User: The target is a DUF35 domain-containing protein from Pseudomonadota, possibly just one domain of it: MSNDQAPKDYRESLIHLEYQYTAGSATTTFLNQVKEGRLVGQACPKCQAVYVPPRGSCPRDGIATTIEVPLTDKGCIESFTVVHIPIPGNPIVPPYVCAMVRLDKANISFLHLIQGVEIDNIRIGMRIQAVWKPKEEWTHSLENIKWFAPIDEPDIDVSTLRFQAS

The starting binder is a nanobody: QVQLQESGGGLVQAGGSLRLSCAASGSISSSYNMTWYRQAPGKQREWVATMTSRGKLDYASSVEGRFTLSRDNAKNTVYLQMNSLKPEDTAVYYCNLWSYEPNYWGQGTQVTVSS

Co-folded model of the target and the binder:
Amino acid sequence: MSNDQAPKDYRESLIHLEYQYTAGSATTTFLNQVKEGRLVGQACPKCQAVYVPPRGSCPRDGIATTIEVPLTDKGCIESFTVVHIPIPGNPIVPPYVCAMVRLDKANISFLHLIQGVEIDNIRIGMRIQAVWKPKEEWTHSLENIKWFAPIDEPDIDVSTLRFQAS
Amino acid sequence: QVQLQESGGGLVQAGGSLRLSCAASGSISSSYNMTWYRQAPGKQREWVATMTSRGKLDYASSVEGRFTLSRDNAKNTVYLQMNSLKPEDTAVYYCNLWSYEPNYWGQGTQVTVSS
Repeated sequence: MSNDQAPKDYRESLIHLEYQYTAGSATTTFLNQVKEGRLVGQACPKCQAVYVPPRGSCPRDGIATTIEVPLTDKGCIESFTVVHIPIPGNPIVPPYVCAMVRLDKANISFLHLIQGVEIDNIRIGMRIQAVWKPKEEWTHSLENIKWFAPIDEPDIDVSTLRFQAS
Repeated sequence: QVQLQESGGGLVQAGGSLRLSCAASGSISSSYNMTWYRQAPGKQREWVATMTSRGKLDYASSVEGRFTLSRDNAKNTVYLQMNSLKPEDTAVYYCNLWSYEPNYWGQGTQVTVSS
């Protein structure tokens, strides 16, 4: 007899993860820049912490993040996991790597794909750069970046990447 | 390389006014944000106000309505007009110009508000 009655634990999706943006202008501004191939974080005017994607407010200080910070598309792997389980509808065939990507100057990381390196060679602190989709495919989405791939720079010590503004 | 010089501090009675200046020397990009911080003895640094590179003005709730930021681009100077001063405004005031590296600080100017 099947156990179809079991409650589903629904935490396996990316949660999209739903850190609830403060809706509105911060999100719109960020995605408008992404549509143009630019990554623009926002900083807290009090503690200067740089958030990308911006949330509209600083979770440390509870005030609006009003300072725009242009970022490059370079960063490092702060942490990673190897995904082994197929996700229906996702064209990416396991195994593949998801990483918490820390862009240079940023004080938080976001999740994205890593490609262009053998899984056994991936390292915490590895230097990476975005590989973008063709410009004609760009939308208002971080999916304009296909993945991050290694670049020929020395690994960094990720323990130094906490909150630089403080 | 940028150097910052604060001025305009001093002793003032409660209810009085002061205008602080933060003058920058050297070459300054228009992409910099200017922030005033203050620090009283034995306390952590406190954010006061920010003028963003796009000209937006943000104030801490403790000073909003009493303090006003402005700037003179010809002189590379940002001003903090402080009105209706209170004893709790007593602190060393620092200006900070900030972007991605570099992050510049002035030496500070003392403001003392007597009751």

Where do they meet?

Advisor: The target site combines strand residues, including Ala43, Gln48, Ile67 and Val69, with loop residues such as Pro45, Lys46, Ile63, Thr66 and Lys105. The nanobody uses all three CDR loops plus framework residues Tyr37 and Trp47. Numbering runs sequentially along each chain, without an antibody scheme. All structures and binding effects here are computed, reflecting how a prediction model scores the interface, and none is measured.

User: The starting nanobody is the baseline. What do Asn33→Asp and Asn96→Ala do to it?

Advisor: Predicted affinity falls. In the baseline, CDR1's Asn33 rests against target Ile67, and CDR3's Asn96 hydrogen-bonds to target Gln48. The variant cannot be placed reliably, so its contacts are unknown. Aspartate could put a charge beside a hydrophobic side chain, and alanine lacks the amide for that bond. Either might be responsible.

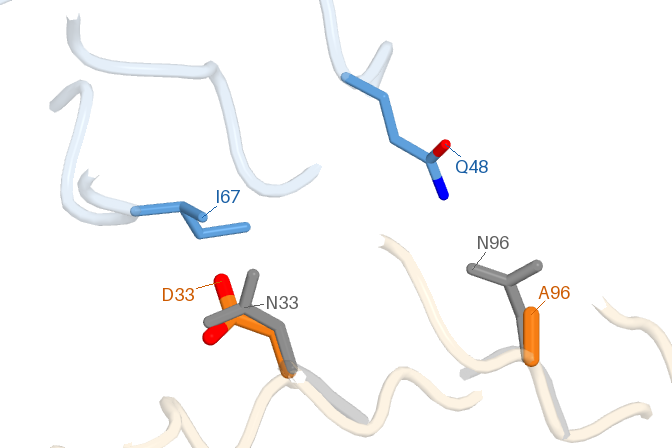
Asn33→Asp and Asn96→Ala, overlaid on the baseline pose near target Gln48 and Ile67, with old side chains gray, new ones orange and target residues blue. Each close-up shows one of several predicted models, with close polar atoms joined by dashes; the text counts only contacts that most of the models share.

User: What about Asn33→Val with Asp58→Asn?

Advisor: The pair is inferior by the score, and its pose is uncertain. Valine would seem a reasonable neighbour for target Ile67. Asparagine keeps the shape of CDR2's Asp58, which touches and hydrogen-bonds to target Thr66, but removes its charge. The old contacts offer no clear explanation.

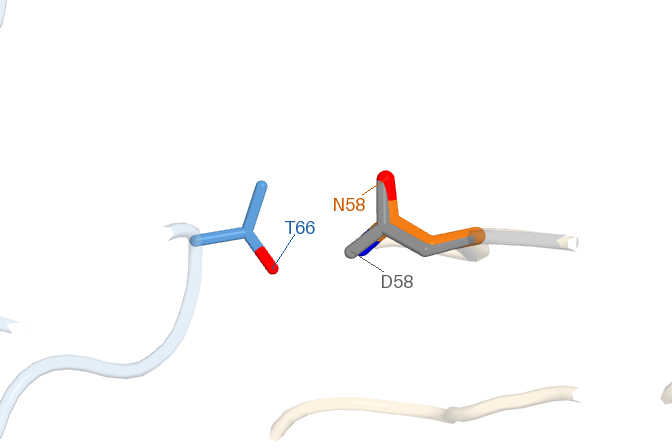
Asp58→Asn beside target Thr66, overlaid on the baseline pose.

User: And Asn96→His with Tyr100→Arg, both in CDR3?

Advisor: Predicted affinity falls, with no dependable binding position. Histidine's ring may not reproduce Asn96's bond to target Gln48. Tyr100 lies against target Lys105, so arginine could also bring two positive charges together.

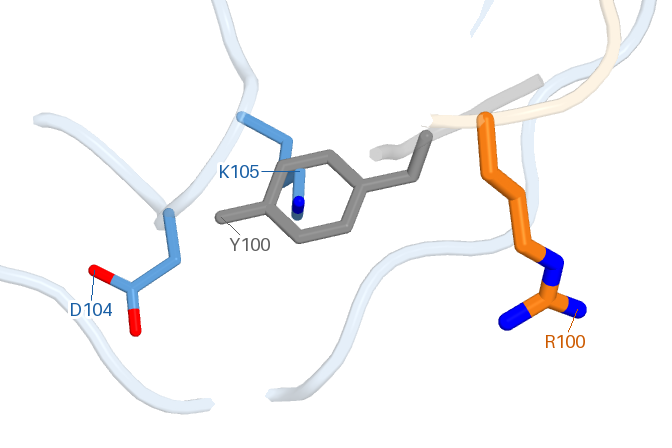
Tyr100→Arg with target Asp104 and Lys105.

User: How does Lys56→Glu fare alone?

Advisor: Predicted affinity is about level, so the baseline stays. Lys56 in CDR2 leans on target Thr66, while glutamate only grazes it. Since both the charge reversal and the weaker contact are tolerated, this side chain probably contributes little here.

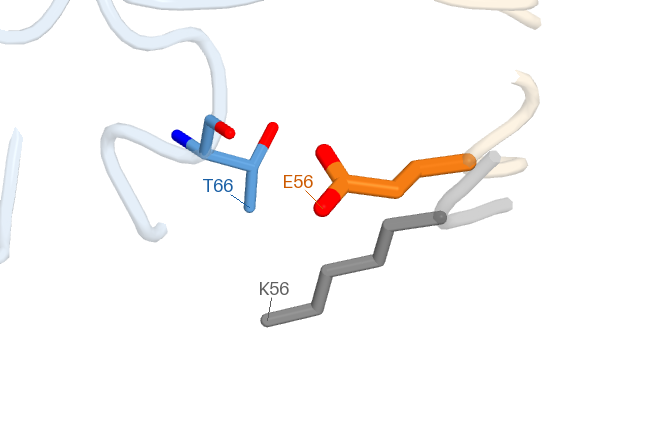
Lys56→Glu next to target Thr66.

User: What happens with Asn33→Asp and Thr52→Ile?

Advisor: The result is inferior by the score. Both original residues touch target Ile67, Thr52 doing so from CDR2. Isoleucine could offer more hydrophobic surface, but also adds bulk, while aspartate adds charge. The variant has no trustworthy pose to show whether either disturbs the fit.

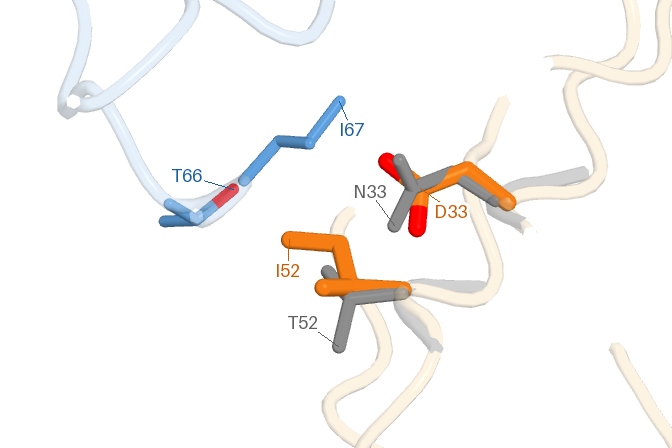
Asn33→Asp and Thr52→Ile, overlaid on the baseline pose near target Thr66 and Ile67.

User: Suppose the replacements are Asp58→Thr and Asn96→Ser?

Advisor: Predicted affinity falls, and the placement becomes doubtful. The original residues hydrogen-bond to target Thr66 and Gln48, respectively. Hydroxyls can make such bonds too, but these side chains have less reach and may miss their partners.

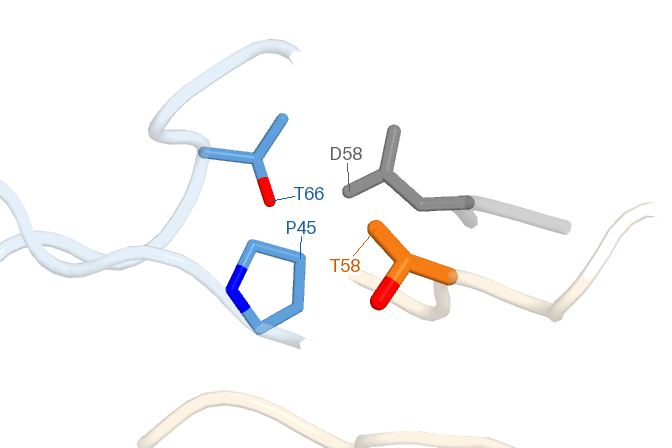
Asp58→Thr with target Pro45 and Thr66.

User: What does Asp58→Asn do alongside Trp98→Leu?

Advisor: By the score this is inferior, with no well-defined pose. Trp98 in CDR3 spans target Ala43, Gln48 and Ile67, and leucine probably cannot cover as much as its broad ring does. The replacement at 58 may also disturb the bond to target Thr66, so the cost of losing tryptophan is not isolated.

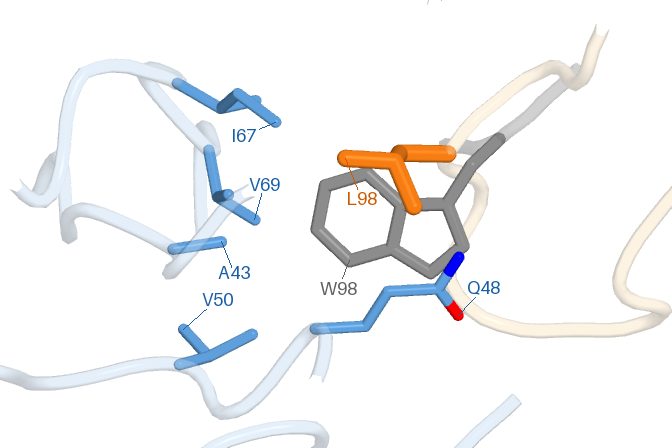
Trp98→Leu among target Ala43, Gln48, Val50, Ile67 and Val69.

User: And Asp58→Arg by itself?

Advisor: Predicted affinity falls, and this time one replacement accounts for it. A short acid bonded to target Thr66 becomes a long, positive side chain, and the nanobody no longer docks convincingly. Crowding or charge could explain that.

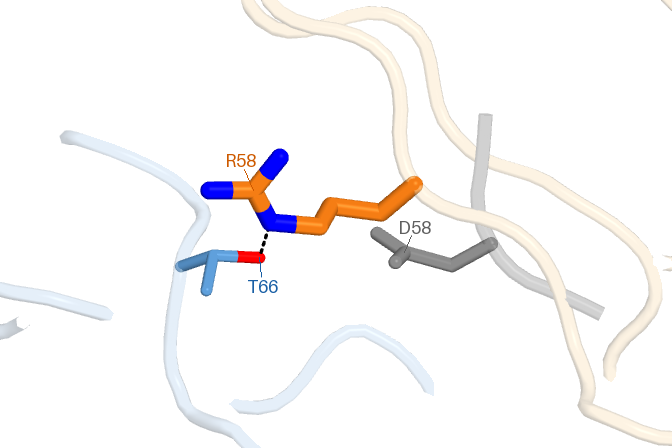
Asp58→Arg beside target Thr66.

User: How about Asn33→Tyr with Tyr100→Glu?

Advisor: That combination is inferior by the score. Glutamate might pair with target Lys105, but gives up the ring that lies against it, and tyrosine at 33 may crowd target Ile67. The pose is too uncertain to check either idea.

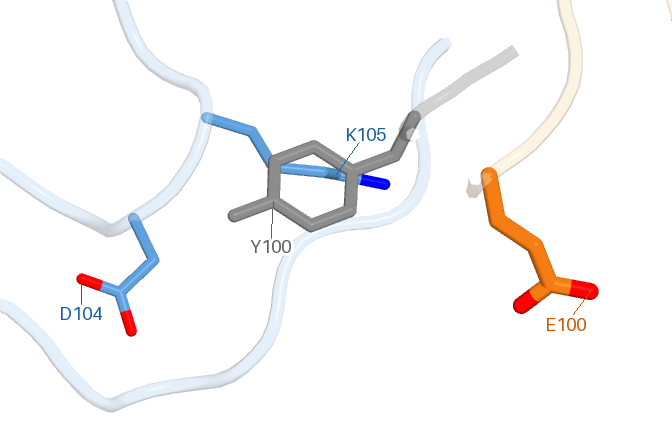
Tyr100→Glu, overlaid on the baseline pose near target Asp104 and Lys105.

User: What comes of Asn33→Asp with Thr52→Ser?

Advisor: Predicted affinity falls, again without a reliable placement. Serine lacks threonine's methyl group, which could thin the packing on target Ile67. Asp33 has now appeared in three inferior variants, which makes it suspect, though it always has a companion replacement. The starting design remains the baseline.

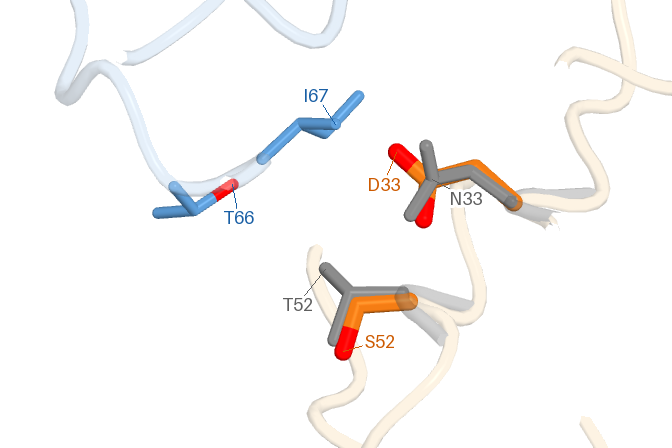
Asn33→Asp and Thr52→Ser, overlaid on the baseline pose near target Thr66 and Ile67.

User: What about Tyr100→Val alone?

Advisor: Predicted affinity rises, and Val100 joins the baseline. Tyrosine touches target Lys105, while valine keeps that contact and adds target Val69. A compact, nonpolar side chain plausibly fits better between Val69 and the hydrocarbon stretch of the lysine.

CDR2 shifts as well. Its Thr50 leaves target Ile67 and gains a hydrogen bond to the backbone of target Pro45, and its Asp58 now touches that proline too. The benefit may therefore extend beyond the replaced residue.

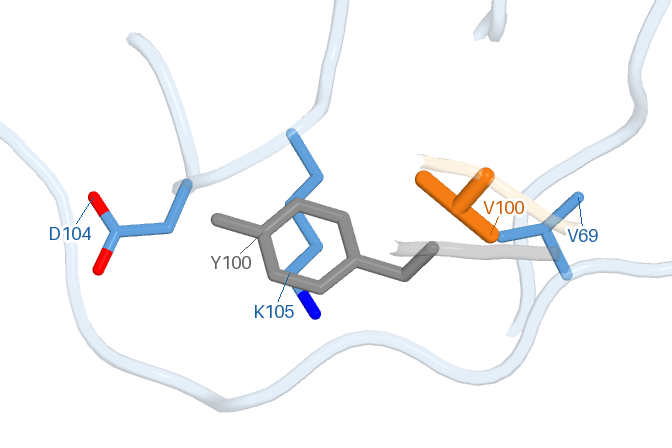
Tyr100→Val with target Val69, Asp104 and Lys105.

User: On that baseline, what do Thr35→Leu and Thr52→Tyr do?

Advisor: Predicted affinity falls sharply, and no credible pose remains. Thr35 in CDR1 only brushes target Pro45, while Thr52 sits against target Ile67. Both replacements add bulk and may hold the surfaces apart. A light contact does not necessarily mean there is room to fill.

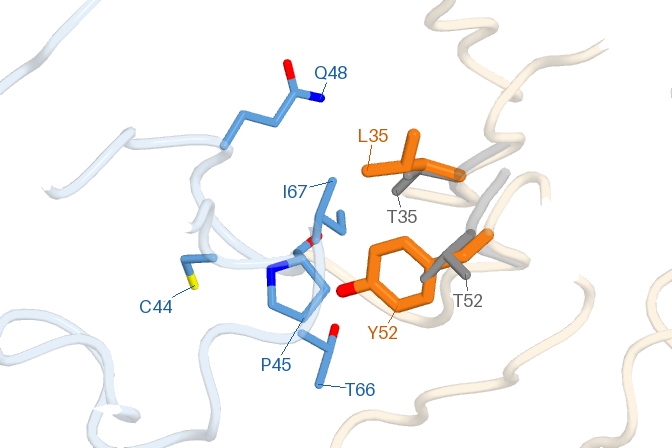
Thr35→Leu and Thr52→Tyr, overlaid on the baseline pose near target Pro45, Gln48 and Ile67.

User: And Asp58→Val with Asn103→Lys?

Advisor: This pair is superior by the score, and both enter the baseline. Val58 gives up aspartate's packing and hydrogen bond with target Thr66 but keeps the contact with target Pro45, whose nonpolar ring should suit it. In CDR3, Lys103 hydrogen-bonds to target Gln48, as asparagine does. The binder's Glu101 meanwhile loses a contact with target Lys105.

Neither replacement can take sole credit. Still, the bond to Thr66 is dispensable in this setting, so its loss is an incomplete explanation for the earlier rounds at 58.

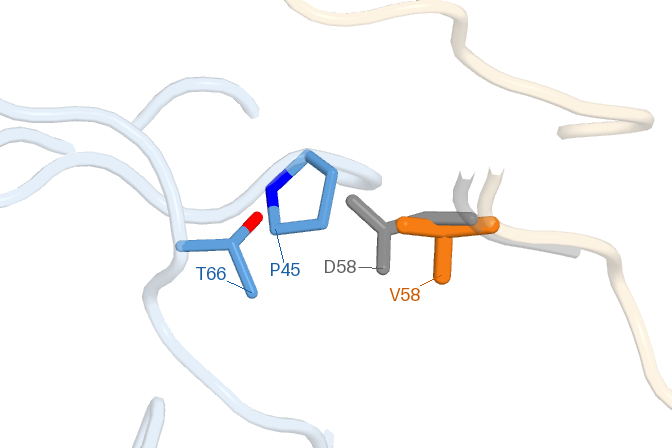
Asp58→Val with target Pro45 and Thr66.

User: From there, what about Val58→Leu and Lys103→Tyr?

Advisor: The variant is far inferior by the score and has no settled pose, so both replacements are dropped. Leucine is nonpolar like valine but longer, and may fit poorly against target Pro45. Tyrosine's rigid ring may be unable to reproduce the flexible lysine's bond to target Gln48.

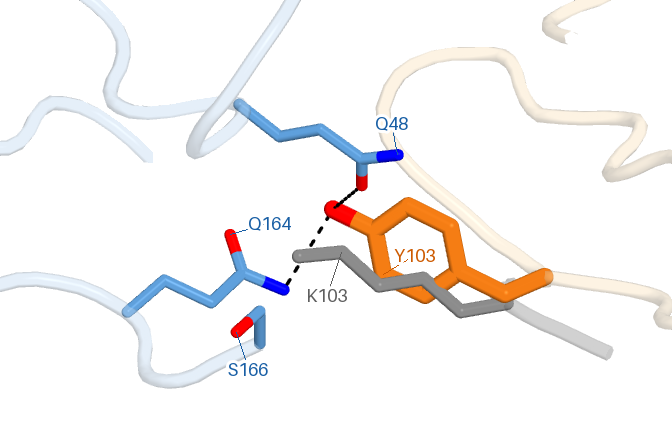
Lys103→Tyr with target Gln48, Gln164 and Ser166.

User: What is the effect of Lys56→Glu together with Pro102→Arg?

Advisor: Predicted affinity rises, and both are carried forward. Glu56 again makes only glancing contact with target Thr66, and neither proline nor arginine at 102 in CDR3 touches the target consistently. The notable changes are elsewhere: the binder's Glu101 gains a salt bridge to target Lys105, while its Arg54 loses one to target Glu68.

Removing proline might free the loop to position Glu101. Glu56 alone makes little difference in the earlier round, but that is on a different baseline, so the credit remains uncertain.

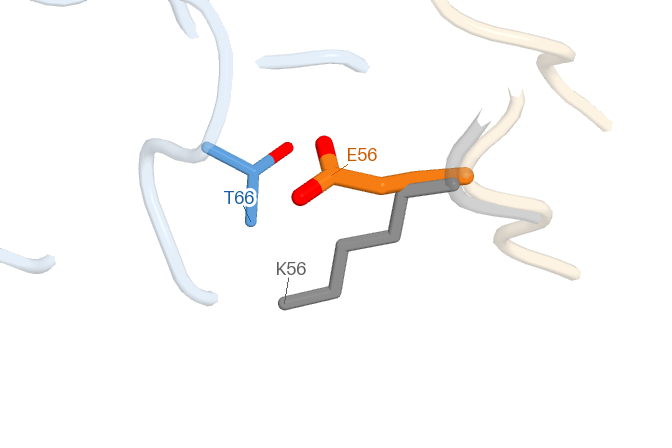
Lys56→Glu beside target Thr66.

User: And Glu101→Asp?

Advisor: Predicted affinity is essentially unchanged, so the baseline keeps glutamate. Aspartate is one carbon shorter yet forms the same salt bridge to target Lys105, suggesting that either length can reach.

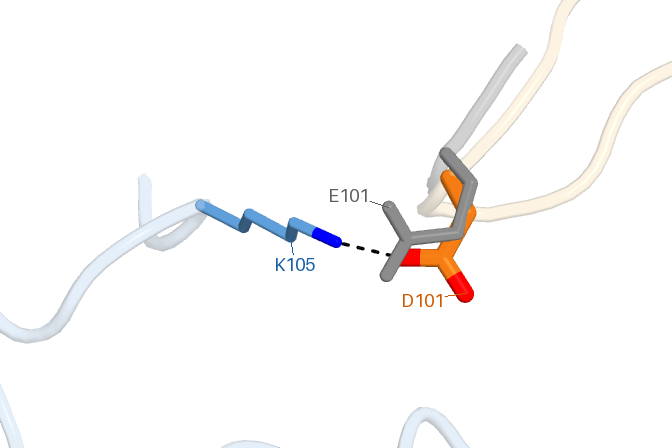
Glu101→Asp with target Lys105.

User: Which design comes out best overall?

Advisor: The one carrying Lys56→Glu, Asp58→Val, Tyr100→Val, Pro102→Arg and Asn103→Lys. It is far superior to the start by the score, though its predicted interface is only moderately confident.

Its sequence is: QVQLQESGGGLVQAGGSLRLSCAASGSISSSYNMTWYRQAPGKQREWVATMTSRGELVYASSVEGRFTLSRDNAKNTVYLQMNSLKPEDTAVYYCNLWSVERKYWGQGTQVTVSS

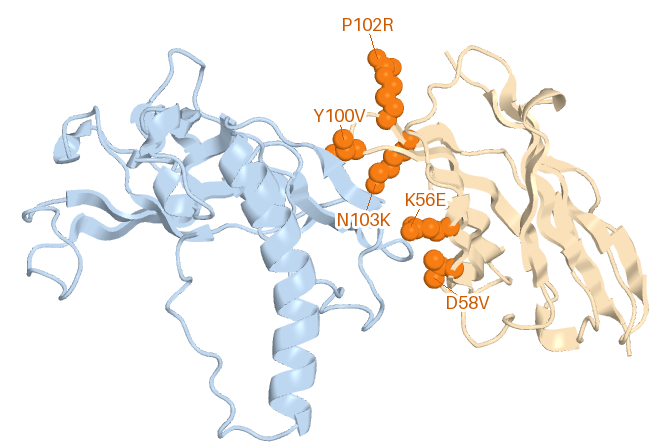
The final complex, with the target pale blue, the binder pale orange and side chains that differ from the start as orange spheres.

User: So what does this target want from a binder?

Advisor: The predictions favor hydrogen-bonding partners around target Gln48, supplied by the binder's Tyr37, Asn96 and Lys103. Broad aromatics provide packing, with Trp98 over target Ala43, Gln48 and Ile67, and Trp47 against target Lys46 and Ile63. Tyr37 and Thr50 also bond to the target backbone, at Lys46 and Pro45 respectively. The framework residues and Thr50 are never replaced, so their roles rest on the modelled contacts.

Elsewhere, the favored side chains are compact: Asn33 and Thr52 against target Ile67, Val58 on target Pro45, and Val100 between target Val69 and Lys105. Val100 is the only gain isolated to one replacement. Either acid at binder position 101 pairs with Lys105, and position 56 tolerates either charge.

The predictions argue against arginine at binder position 58. With less certainty, because these replacements come in pairs, they also disfavor replacing Asn33, Thr52, Asn96 or Trp98, putting a charge at 100, and adding bulk at 35, leucine at 58 or tyrosine at 103.